Engineer: The target is a bacterial aldolase, or possibly one domain of it, and the site is a largely helical surface with adjoining loops. The binder is a nanobody, numbered sequentially rather than by an antibody scheme.

Target sequence: MTGFKGSYSGKTLANRGKGEERRFEMEQEIRFKAESRRSRMLGRWLAGKFKMSADEAEAYEMQVLHADLHRPGAEDVIDKVMHDIKARHAKITEKEVRKELEHLYAVAYEQITNENKKKKA

Starting nanobody: QVQLQESGGGLVQAGDSLRLSCTTSGSTLIILENGWFRQAPGEEREFGASIRARRYTRYADSVKGRFTISRDNAKNTVYLQMNSLKAEDTAVYYCAADVASPRSLDEDDDYWGQGTQVTVSS

Analyst: All structures and binding outcomes here are model predictions, with nothing measured experimentally. Each design is built on the baseline, the best so far, and its mutations carry forward only if it beats that baseline.

Engineer: What comes of the binder mutations Arg58 to Lys in CDR2 and Ser104 to Pro in CDR3?

Analyst: Predicted binding is weaker. In the baseline, Arg58 forms a salt bridge with target Glu25, and the Ser104 backbone hydrogen-bonds to target Arg40. Lysine's shorter reach or proline's rigidity may disturb these, though the new pose is too uncertain to tell.

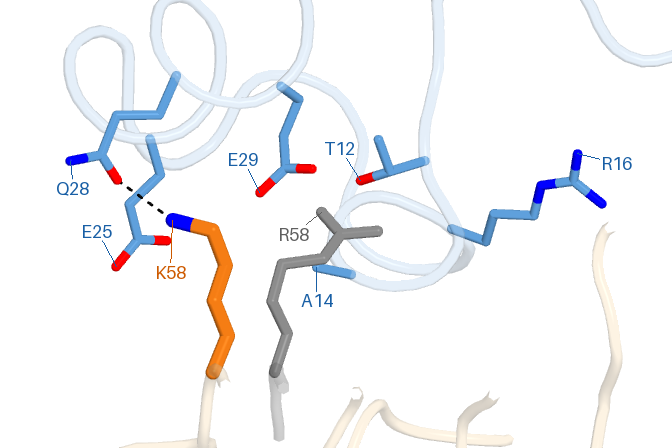
Arg58 to Lys near target Arg16 and Glu25, with the old side chain gray, the new one orange and target residues blue. Here and below, any dashes link polar atoms that lie close in one sampled model; the text counts only contacts that most of the models share.

Engineer: And Ala97 to Lys with Asp98 to Ser, both in CDR3?

Analyst: Predicted binding is about unchanged, so the baseline stays. Position 97 has no stable target contact either way, and serine gives up Asp98's packing against target Tyr8. Elsewhere, binder Arg54 gains a backbone hydrogen bond with target Leu69, while binder Lys64 loses its salt bridge to target Glu21.

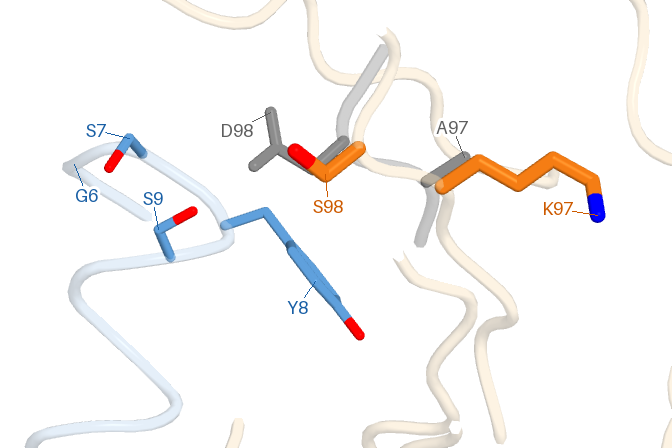
Ala97 to Lys and Asp98 to Ser beside target Ser7 and Tyr8.

Engineer: How about Glu33 to Ala in CDR1 with Asp106 to Phe in CDR3?

Analyst: That design is a poorer predicted binder, with no reliable placement. Glu33 lies against target Tyr8, while Asp106 sits near the similarly charged target Glu115. Removing that repulsion might help, but any benefit seems outweighed by shortening one side chain or enlarging the other.

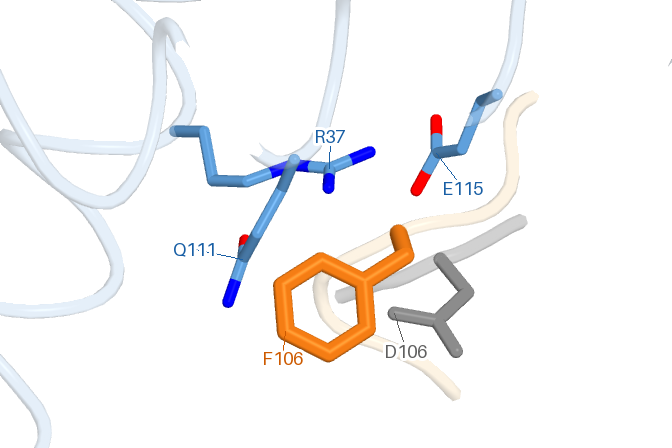
Asp106 to Phe near target Arg37 and Glu115.

Engineer: Arg58 to Glu, with Ser101 to Tyr in CDR3?

Analyst: Predicted binding is greatly reduced, and the pose is unresolved. Glutamate would turn the attraction to target Glu25 into repulsion, although it could suit nearby target Arg16. Tyrosine might also disturb Ser101's backbone hydrogen bond to target Arg40.

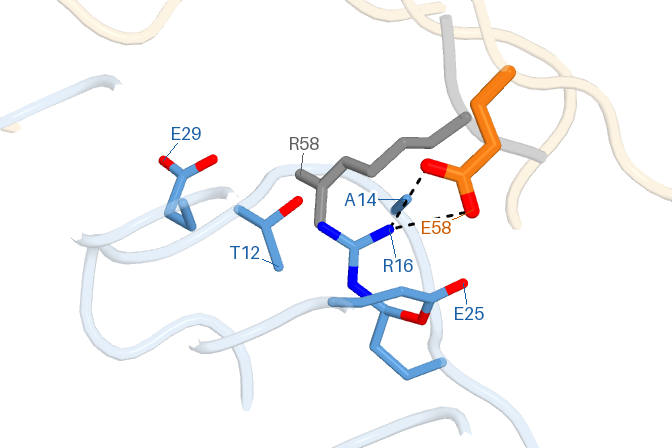
Arg58 to Glu near target Arg16, Glu25 and Glu29.

Engineer: What about Asp98 to Trp and Asp109 to Met in CDR3?

Analyst: By the model, it is less likely to bind. Asp98 rests against target Tyr8, while Asp109 has no consistent partner. Serine is tolerated at 98, so tryptophan's bulk is a plausible problem, but no dependable pose confirms that, and methionine may contribute.

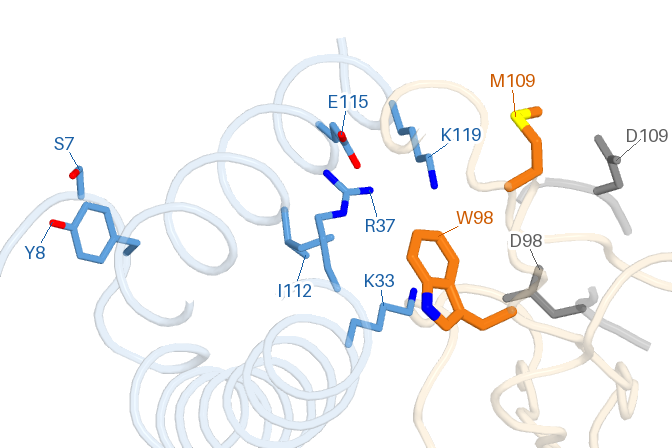
Asp98 to Trp and Asp109 to Met, with target Tyr8, Arg37 and Glu115.

Engineer: Ile30 to Arg in CDR1, plus Arg52 to Lys in CDR2?

Analyst: Predicted binding is much weaker. Ile30 nestles against target Met62, Leu65 and His66, a largely nonpolar patch that probably suits a charge poorly. Arg52 lies on target Phe32 and pairs with target Glu29; lysine keeps the charge but lacks arginine's flat end. The new contacts are uncertain.

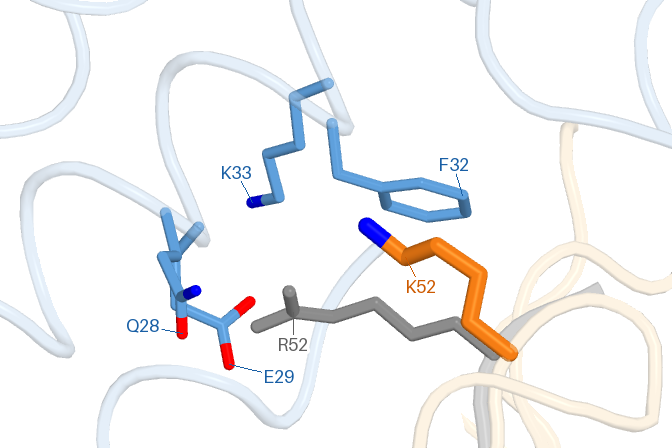
Arg52 to Lys, overlaid on the baseline pose near target Glu29 and Phe32.

Engineer: How does Leu32 to Val in CDR1 fare with Asp109 to Tyr?

Analyst: It is a far poorer predicted binder, without a settled pose. Leu32 reaches a hydrophobic cluster of target Phe32, Leu65 and Leu69, which valine may be too short to fill. Asp109 has no lasting contact to lose, yet both designs replacing it suffer, so it could matter too.

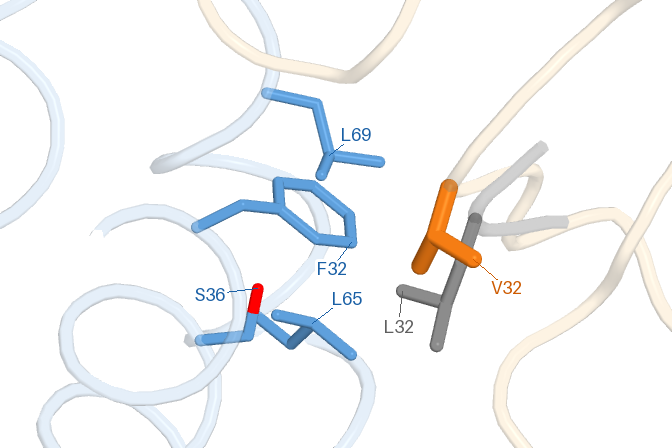
Leu32 to Val among target Phe32, Leu65 and Leu69.

Engineer: And Ala100 to Gly with Asp110 to Lys, in CDR3?

Analyst: Predicted binding is sharply reduced. Ala100 only grazes target Arg40 and Leu65, and Asp110 brushes target Phe4, Lys5 and Gly6. Such light contacts explain little, and the new pose is unreliable. A looser loop or repulsion from target Lys5 is possible.

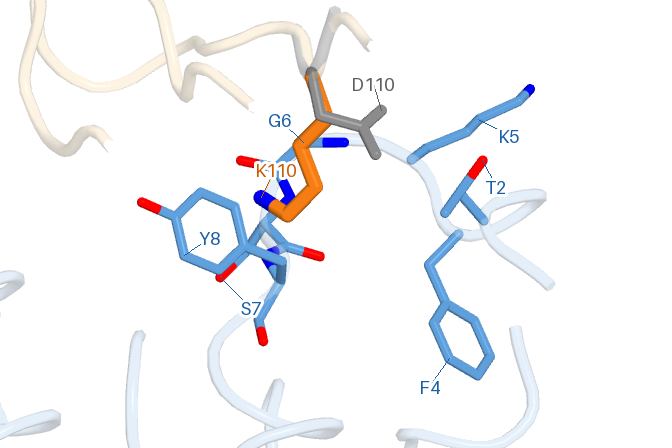
Asp110 to Lys, overlaid on the baseline pose near target Phe4, Lys5 and Gly6.

Engineer: Arg54 to Gln in CDR2, together with Ser104 to Glu?

Analyst: This is a poorer predicted binder, and the model cannot place it firmly. Arg54 forms salt bridges with target Glu35 and Asp68, which neutral glutamine cannot reproduce. Glutamate at 104 could also unsettle the backbone bond to target Arg40.

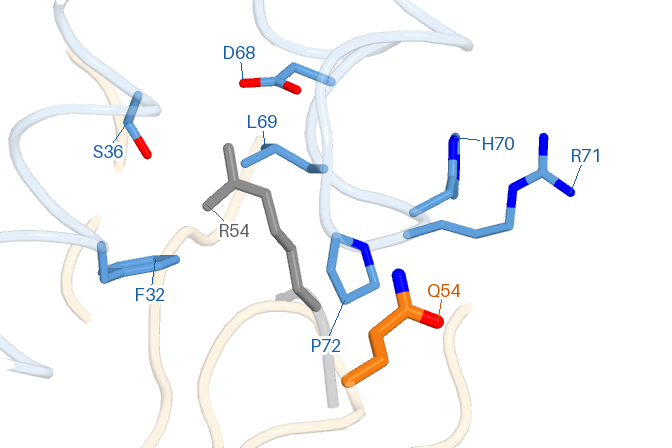
Arg54 to Gln, overlaid on the baseline pose near target Phe32, Asp68 and Leu69.

Engineer: What happens with Ile30 to Leu and Leu32 to Pro?

Analyst: The design is much less likely to bind, by the model. The original pair covers the nonpolar surface around target Met62, Leu65 and Leu69. Both replacements are nonpolar too, so side-chain shape or proline's backbone constraint may be responsible, though no clear pose emerges.

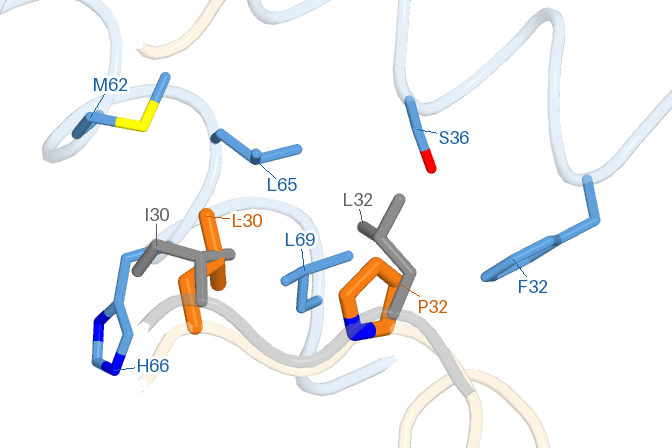
Ile30 to Leu and Leu32 to Pro, overlaid on the baseline pose near target Phe32, Met62 and Leu65.

Engineer: Ser101 to Gly with Arg103 to Lys, in CDR3?

Analyst: Predicted binding is reduced, leaving the placement doubtful. Arg103 only skims target Arg44 and Glu58. Ser101 bonds to target Arg40 through its backbone, which glycine retains but may make too flexible.

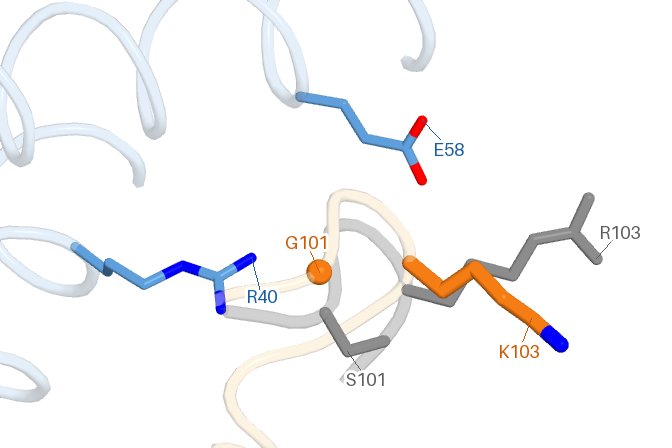
Ser101 to Gly and Arg103 to Lys near target Arg40 and Glu58.

Engineer: How about Glu33 to Thr, with Asp108 to Thr in CDR3?

Analyst: The result is weaker predicted binding. Glu33 contacts target Tyr8, whereas Asp108 hardly reaches target Lys5. Both designs that shorten and neutralize Glu33 lose ground, hinting that it matters, but neither isolates it or gives a trustworthy pose.

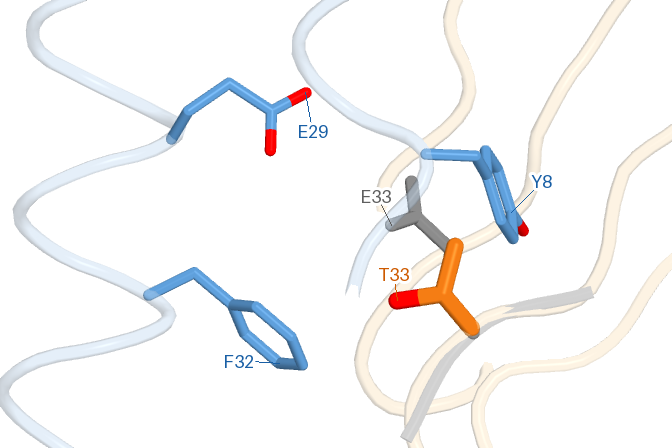
Glu33 to Thr, overlaid on the baseline pose near target Tyr8, Glu29 and Phe32.

Engineer: Tyr59 to Ala in CDR2, with Ser104 to Arg?

Analyst: Predicted binding is essentially the same, so the starting design remains the baseline. Neither residue at 59 holds a steady target contact, and Arg104 keeps the backbone bond to target Arg40, suggesting that serine's side chain is dispensable. Binder Lys64 loses its salt bridge to target Glu21.

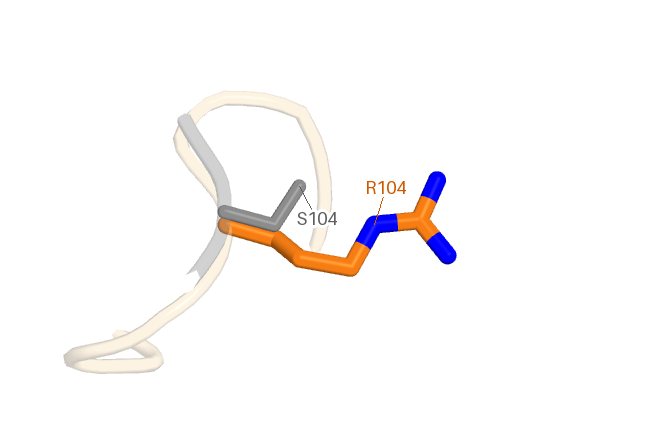
Ser104 to Arg, with no target residue close enough to be drawn.

Engineer: What about Ile31 to Arg with Asn34 to Ser, in CDR1?

Analyst: It is a poorer predicted binder, so neither mutation is kept. Ile31 just reaches target Leu69, and the Asn34 backbone bonds to target Tyr8. A charge beside leucine or an altered loop shape could be responsible, but the pose is unclear.

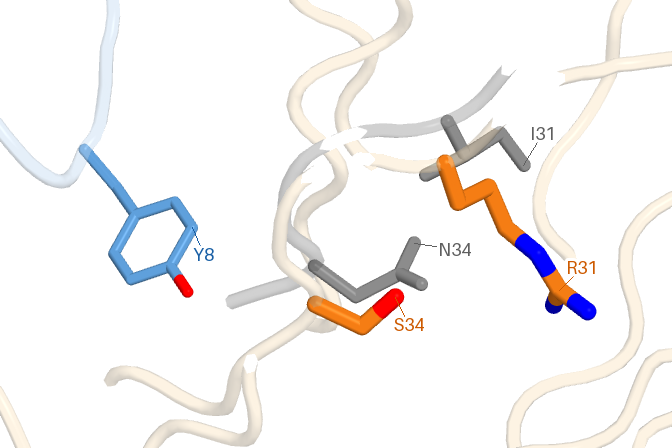
Ile31 to Arg and Asn34 to Ser, with target Tyr8.

Engineer: And Ser50 to Gly in CDR2, with Arg103 to Gly?

Analyst: Predicted binding is improved, and this becomes the baseline. Ser50's faint contact with target Tyr8 disappears, and position 103 keeps only its light touch on target Glu58. Elsewhere, binder Asp110 now rests against target Ser7. The contacts do not readily explain the gain; either glycine might let its loop settle more comfortably.

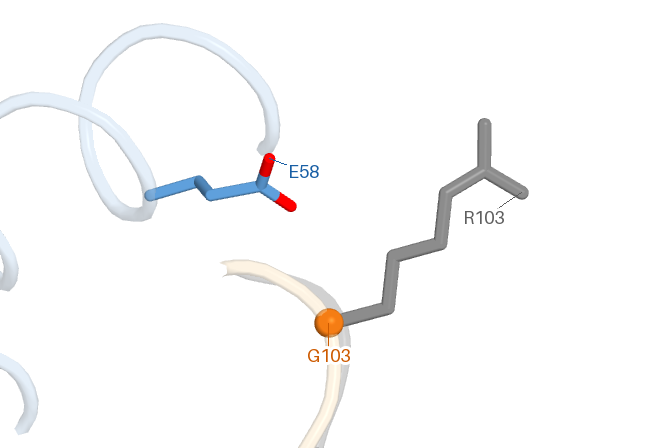
Arg103 to Gly near target Glu58.

Engineer: How does Ser101 to Arg fare with Asp110 to Glu?

Analyst: Predicted binding is stronger, and both are kept. Arg101 preserves the backbone bond to target Arg40. Position 110 trades its contacts with target Ser7 and Tyr8 for packing against target Phe4. The pose shifts, bringing binder Glu33, Ala96 and Asp98 against that ring, while binder Phe37, Arg45 and Arg58 leave target Lys11, Phe4 and Thr12, respectively. Enclosing the ring may help, but neither mutation can take sole credit.

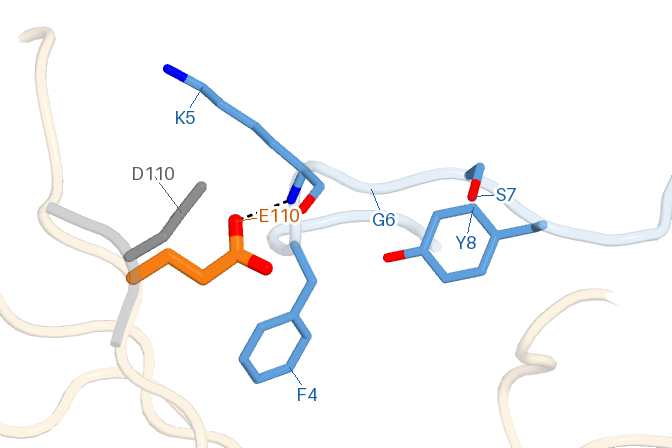
Asp110 to Glu near target Phe4, Ser7 and Tyr8.

Engineer: Which design is best overall?

Analyst: The one combining Ser50 to Gly, Ser101 to Arg, Arg103 to Gly and Asp110 to Glu. It is a far better predicted binder than the start, with moderate confidence in its interface.

Its sequence: QVQLQESGGGLVQAGDSLRLSCTTSGSTLIILENGWFRQAPGEEREFGAGIRARRYTRYADSVKGRFTISRDNAKNTVYLQMNSLKAEDTAVYYCAADVARPGSLDEDDEYWGQGTQVTVSS

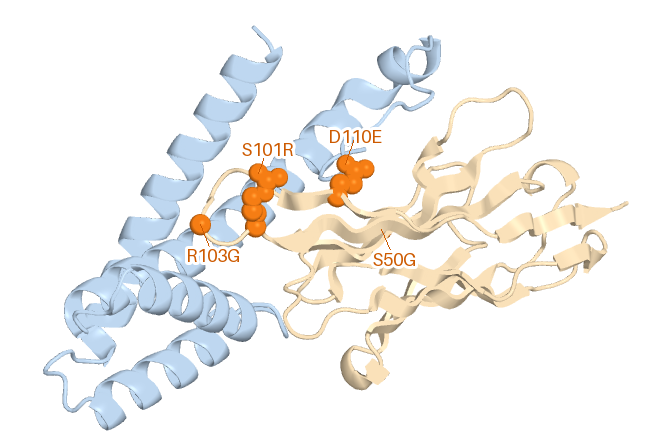
The final complex, with the target pale blue, the binder pale orange and side chains that differ from the start as orange spheres.

Engineer: What does this target want from a binder?

Analyst: The predictions favor aliphatic side chains at binder 30 and 32, covering target Phe32, Met62, Leu65 and Leu69, and arginines at 52 and 54, facing target Glu29, Glu35 and Asp68. In CDR3, they favor backbone bonds from 101 and 104 to target Arg40, with Leu105 against the target's arginines. Binder Phe37 and Phe47 meet target Tyr8, and Glu110 helps surround target Phe4.

Paired mutations make individual blame tentative, but the predictions argue against charge at binder 30, shorter side chains at 32 or 33, replacing Arg52, Arg54 or Arg58, tryptophan at 98 and lysine at 110.